Q: The target is a transposase family protein from an unclassified Spiroplasma.

Target sequence: MTYFELKDKSDQYFRKIVGINKLVFNEILNILLEHQKLKTTIGGRPYKMSIEDRLVMSLRYLYENRTYHSIGAEYGMVDTTALRNIRSIEDILIKNNKFNNLTNKNIFLKRRIKK

Starting minibinder: MKGMSKKELLARALELFNKAAPKFYTEENKEVGIEVLKDMNKEELIAFIELMEERMDDILNAPSKKEGNIAIANVVMAAQEEGDEELERLLAAQ

Here is the predicted structure of the unmutated complex.
Amino acid sequence: MTYFELKDKSDQYFRKIVGINKLVFNEILNILLEHQKLKTTIGGRPYKMSIEDRLVMSLRYLYENRTYHSIGAEYGMVDTTALRNIRSIEDILIKNNKFNNLTNKNIFLKRRIKK
Amino acid sequence: MKGMSKKELLARALELFNKAAPKFYTEENKEVGIEVLKDMNKEELIAFIELMEERMDDILNAPSKKEGNIAIANVVMAAQEEGDEELERLLAAQ
């Protein structure tokens, strides 16, 4: 499931797939895009997968309680590559004070409280 | 708000959103917010209205665009969470 496939769906559909609404998703994406811009300015290597698709994969990993192997197979990568991509996203967000203000850590836990 | 229709609740919600959102959101993200509000049920709209009224002064005085964006997004998320919790209570009461 890619961001391109999701972006034109209803918010209700989007929220059922990635676990958060489009507004919250876009604010997280802005944080990641700002970080990506700084990395590119310093001479960082571009990722093959778009930042939007990496965020979708990471949110689905958390929301669906997937293994790295399972989510990696869906996105065409081995488990260690999926782990690095997901950990990279989490690391950026944990270090960002604005993400901490956007949500508490419960944004990623609210779907696990379901029956 | 208990006597209000969904249409009336949505109109109030959009009024509050449009009061704050232009200060902090691009046109594209403002349209996303409107889409999200149109997708809400009555309970979510009531929660959104109450939280926006409670937090509006803090939102409008946010120290940056990002903090204002985040404050509005948090209200939307909290309103949707209240709707999810109410549905769960109704199902558990069966």
């Amino acid at each position: 499931m890619t961001y391109f496939e999701l972006k034109d769906k209803s918010d209700q559909y989007f929220r059922k797939i990635v676990g958060i609404n489009k507004l919250v998703f876009n604010e997280i994406l802005n944080i990641l895009l700002e970080h990506q811009k700084l990395k590119t300015t310093i001479g960082g290597r571009p990722y093959k997968m778009s930042i939007e698709d990496r965020l979708v994969m990471s949110l689905r990993y958390l929301y669906e309680n997937r293994t790295y192997h399972s989510i990696g197979a869906e996105y065409g990568m081995v488990d260690t590559t999926a782990l690095r991509n997901i950990r990279s996203i989490e690391d950026i967000l944990i270090k960002n004070n604005k993400f901490n203000n956007l949500t508490n850590k419960n944004i990623f836990l609210k779907r696990r409280i379901k029956k | 708000m208990k006597g209000m229709s969904k249409k009336e609740l949505l109109a109030r919600a959009l009024e509050l959103f449009n009061k704050a959102a232009p200060k902090f959101y691009t046109e594209e993200n403002k349209e996303v917010g409107i889409e999200v509000l149109k997708d809400m049920n009555k309970e979510e709209l009531i929660a959104f209205i109450e939280l926006m009224e409670e937090r509006m002064d803090d939102i409008l005085n946010a120290p940056s665009k990002k903090e204002g964006n985040i404050a509005i997004a948090n209200v939307v998320m909290a309103a949707q969470e209240e709707g999810d919790e109410e549905l769960e209570r109704l199902l558990a009461a069966q």

A: None of these binders has been made or tested; structures and outcomes alike are computed predictions.

Q: With that minibinder as the template, what does Y25W/N74L do to the interaction with the target?

A: Nothing notable; the predicted interaction holds, and the template stays. In a binder loop, Y25 rests against target L23, whereas W25 only grazes L23 and E27. On helix 4, L74 still touches target L102 but cannot make the asparagine's hydrogen bonds to the backbone of N101 and L102. Contacts elsewhere come and go, perhaps balancing out.

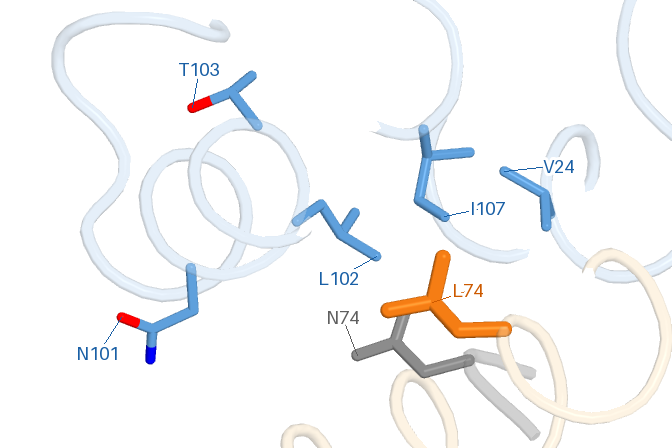
N74L near target N101, L102 and T103, with the old side chain gray, the new one orange and target residues blue. In every panel, a dashed line is a polar contact in that particular model; the text goes by what most predictions agree on, which may be fewer bonds.

Q: Is binding stronger or weaker with Y25F/Q80K?

A: Much weaker, by prediction. The binder finds no reliable placement, so there are no new contacts to describe. In the template, Y25 touches target L23, while Q80 on helix 4 hydrogen-bonds to target D11 and N21 and lies against R15. A lysine might disrupt those bonds and repel the arginine, though its effect cannot be separated from that of Y25F.

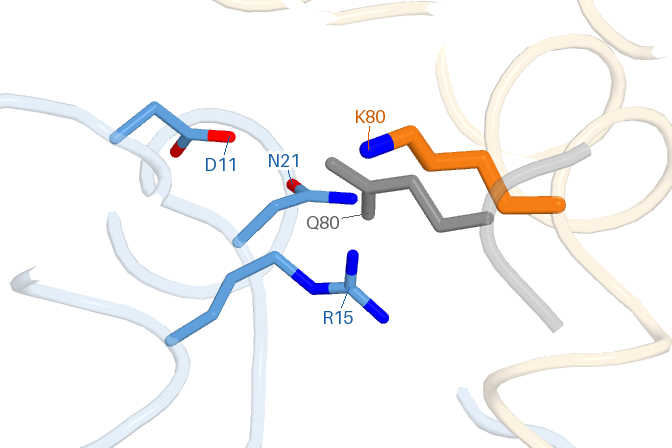
Q80K with target D11, R15 and N21.

Q: Does Y25M/E28K/K66E enhance binding?

A: Yes, it enhances predicted binding and becomes the template. On helix 4, K66 has a salt bridge to target E34 but sits beside the like-charged target K98. E66 forms a salt bridge with K98 instead. M25 keeps the contact with target L23, and binder position 28 has no lasting contact either way. Turning repulsion into attraction is a plausible reason, but the three changes share the credit.

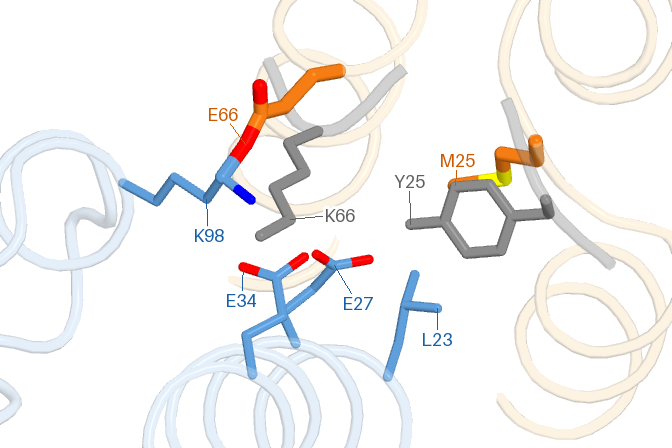
K66E and Y25M with target L23, E27, E34 and K98.

Q: Does V32E/E66W weaken or strengthen the association?

A: It is predicted to weaken it greatly. V32 on helix 2 nestles against target K22 and L23, and E32 trades that for a hydrogen bond to N26. W66 touches target I31, K98 and L102 and hydrogen-bonds to E27, but the salt bridge is gone. The binder shifts, and its M25 leaves target L23. The new contacts apparently do not repay those losses.

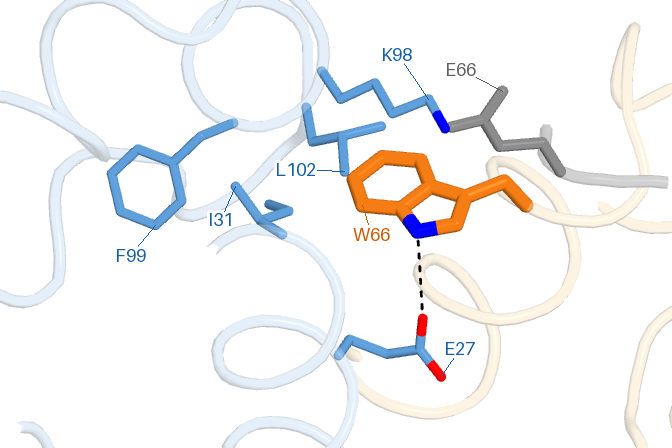
E66W with target E27, I31, K98 and L102.

Q: What does I70M do to the interaction?

A: It loosens the modelled interaction. I70 on helix 4 sits against target K98 and N101, while methionine reaches E27 and L102 instead. Binder N29 also loses its hydrogen bond to target E27. The branched, less flexible isoleucine may fit here with less disturbance to its neighbours.

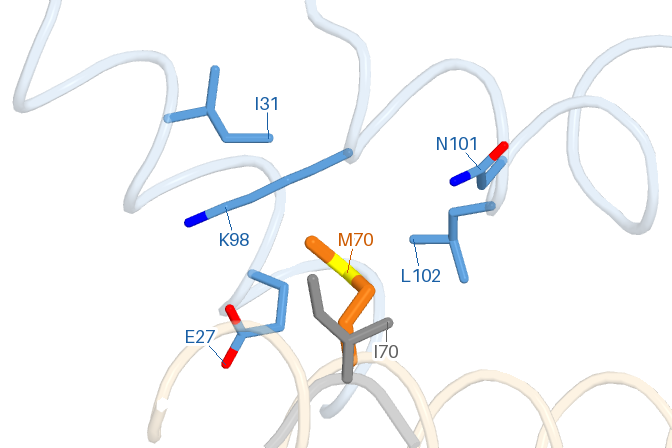
I70M with target E27, K98, N101 and L102.

Q: Which word fits binding with D39H/N74E/Q80H, stronger or weaker?

A: Weaker, by a wide predicted margin, and with no dependable bound arrangement to inspect. All three original residues make hydrogen bonds: D39 on helix 2 to the target backbone at D11 and Q12, N74 to the target backbone at N101 and T103, and Q80 to target D11 and N21. Replacing them together probably removes too much polar anchoring.

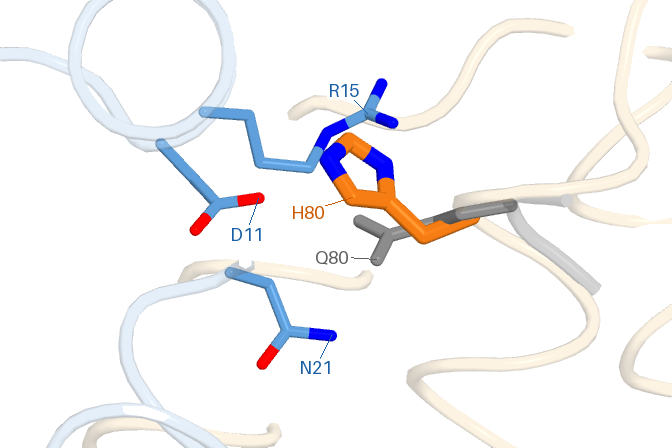
Q80H, with the variant laid onto the template's pose, beside target D11, R15 and N21.

Q: Does V32L/A78E improve binding to the target?

A: Yes, computed binding improves, and both changes enter the template. L32 keeps valine's contacts with target K22 and L23 and extends to N26. On helix 4, A78 has no consistent partner, whereas E78 touches target T103 and hydrogen-bonds to it. Longer reach could help at either position; this trial does not separate them.

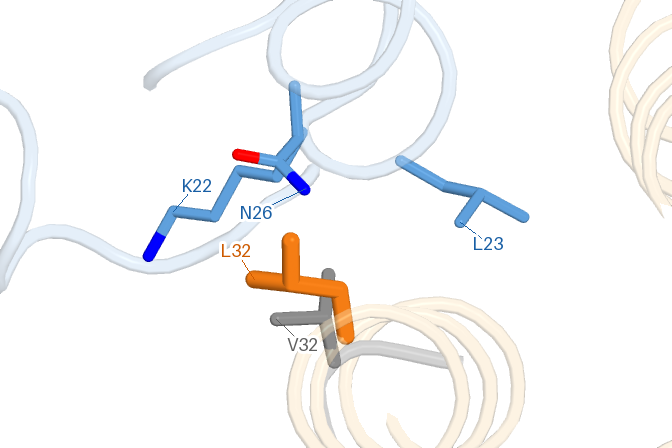
V32L with target K22, L23 and N26.

Q: Does E81D strengthen or weaken the association?

A: It sharply weakens the predicted association. E81 on helix 4 only brushes target K105, and the shorter D81 forms a salt bridge with target R15 instead. Meanwhile, binder M25 loses target L23, binder L32 loses target N26, and binder D39 loses its bond to the backbone of target D11. The new bridge may draw the binder out of a better fit.

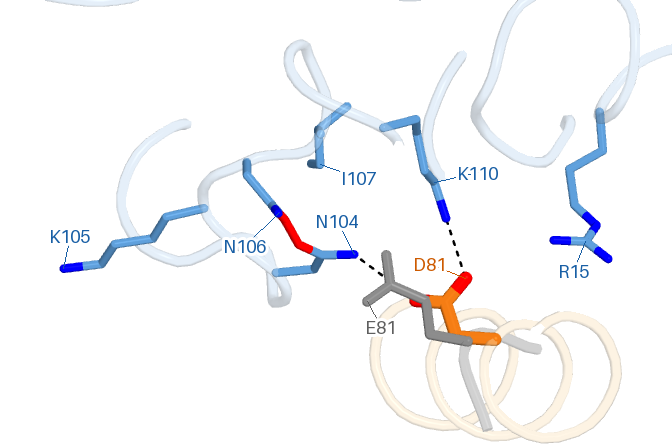
E81D with target R15, N104 and K105.

Q: How does M25S/D39G/E66D affect the interaction?

A: It is expected to loosen it. Each side chain shrinks. S25 no longer reaches target L23. G39 makes a backbone hydrogen bond to target Q12 but has no side chain to supply the aspartate's bonds. D66 still touches target K98. The visible losses are at binder positions 25 and 39, though neither is isolated as the cause.

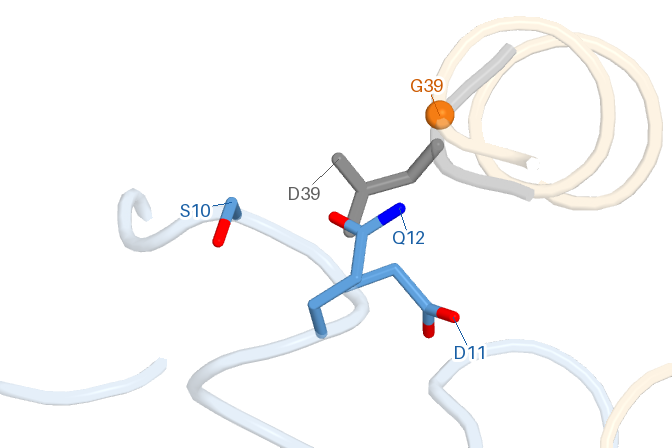
D39G with target S10, D11 and Q12.

Q: Stronger or weaker with E35D/V36M/N69L?

A: Far weaker in the prediction. On helix 2, the shorter D35 loses the salt bridge to target K22, and M36 spreads from valine's partners, target D11 and N21, onto K22 and L23 as well. On helix 4, L69 touches target E27 but lacks asparagine's hydrogen bond to it. The binder moves, perhaps because bulk is added while polar links are removed.

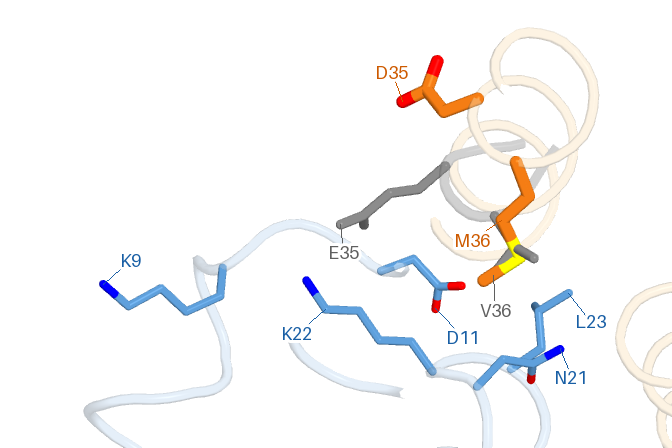
V36M and E35D with target D11, N21, K22 and L23.

Q: Does A73V enhance binding?

A: Yes, it enhances modelled binding and joins the template. A73 on helix 4 touches only target L23, while valine also reaches E27 and L102. As the sole change it earns the credit, probably because its extra methyl groups fill space between those target residues.

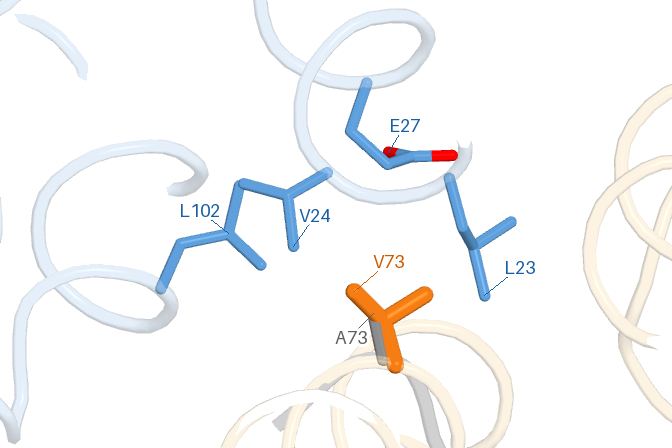
A73V with target L23, V24, E27 and L102.

Q: Does N29I/V36Q/D84Y weaken or strengthen the association?

A: It weakens the computed association severely. N29 on helix 2 hydrogen-bonds to target N26 and E27, which I29 merely skims. D84 on helix 4 has a salt bridge to target R15, while Y84 finds no lasting partner. Q36 adds a hydrogen bond to target N21 and a contact with L23, seemingly too little to offset the lost polar pairings.

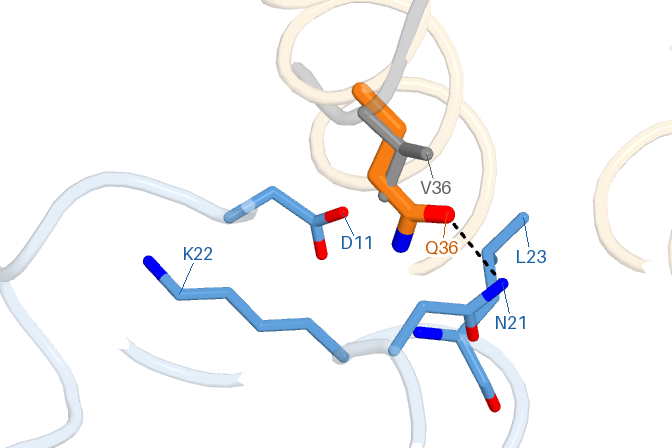
V36Q with target D11, N21, K22 and L23.

Q: What happens to the interaction with D39I/E66K?

A: It is predicted to loosen a great deal. I39 hardly reaches target D11 and Q12, and its side chain cannot bond to their backbone as aspartate does. E66 lies near the like-charged target E27, but K66 exchanges that for a like charge beside target K98 and loses the packing there. Binder E44 also loses its salt bridge to target R15. Either change could contribute.

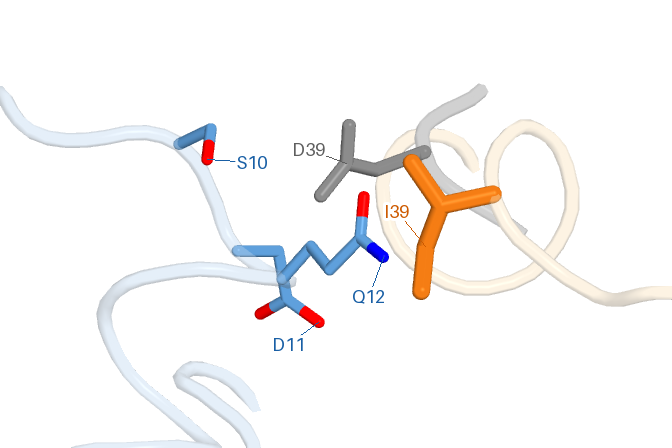
D39I with target S10, D11 and Q12.

Q: Is binding with V36T stronger or weaker?

A: Weaker, as modelled. Threonine is about the size of valine and gains a hydrogen bond to target D11, but loses the contact with target N21. A hydroxyl gives up water on entering an interface, and the new bond may not cover that cost plus the lost packing.

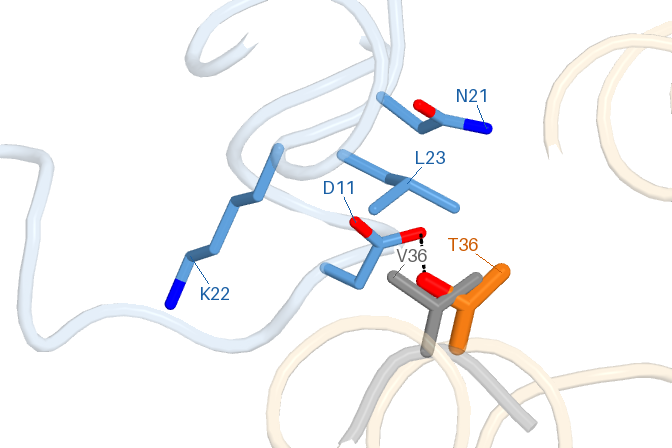
V36T with target D11, N21, K22 and L23.

Q: Does M25Y/L32M enhance binding?

A: No, it reduces predicted binding. Y25 only grazes target L23, where methionine rests against it. M32 touches the same target residues as leucine, K22, L23 and N26, so its contacts explain little. Nearby, binder N29 loses its hold on target L23 and E27, which suggests a poorer local fit.

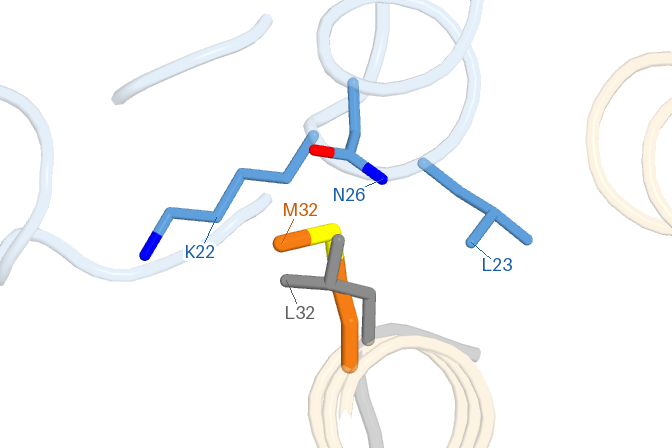
L32M with target K22, L23 and N26.

Q: Does D39Q/E66W strengthen or weaken the association?

A: It is expected to weaken it substantially. Q39 touches target S10 and D11 and keeps a hydrogen bond to the backbone of D11, but loses those to Q12. W66 lies against target K98 as glutamate does, without the complementary charge. Both losses are plausible causes.

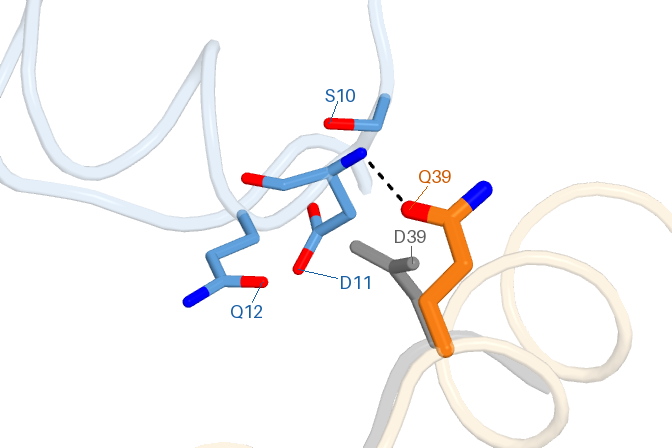
D39Q with target S10, D11 and Q12.

Q: Which design ranks best overall?

A: The template carrying Y25M/E28K/V32L/K66E/A73V/A78E, which is predicted to bind far better than the start.

Its sequence: MKGMSKKELLARALELFNKAAPKFMTEKNKELGIEVLKDMNKEELIAFIELMEERMDDILNAPSKEEGNIAIVNVVMEAQEEGDEELERLLAAQ

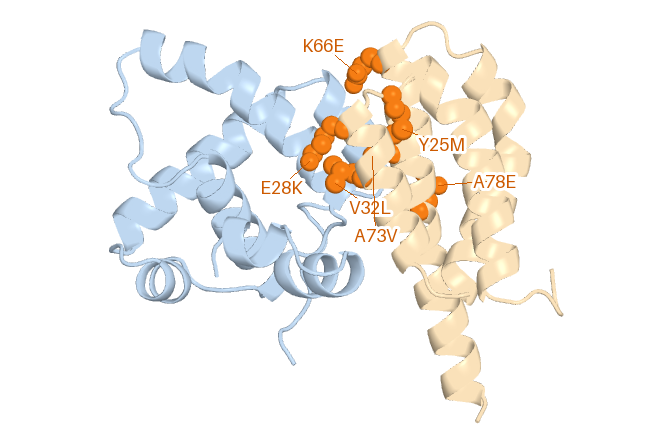
The whole final complex, with the target pale blue, the binder pale orange and side chains that differ from the start as orange spheres.

Q: What does this target want from a binder?

A: The predictions favor nonpolar side chains around target L23, supplied by binder M25, L32, V73 and V76. Valine at 73 has the clearest support, and single changes also favor valine over threonine at 36, isoleucine over methionine at 70 and glutamate over aspartate at 81.

Around that patch they favor polar partners, although this evidence comes from combined changes. Binder D39 and N74 hydrogen-bond to the target backbone, binder N29 and N69 to target E27, and binder Q80 to target D11 and N21. Acidic side chains face the target's basic ones: binder E35 at target K22, binder E44 and D84 at target R15, and binder E66 at target K98.

The predictions disfavor variants that replace binder D39 or Q80, put lysine or tryptophan at 66, or make 32 or 36 polar. They also argue against gaining a new hydrogen bond or salt bridge at the expense of existing packing.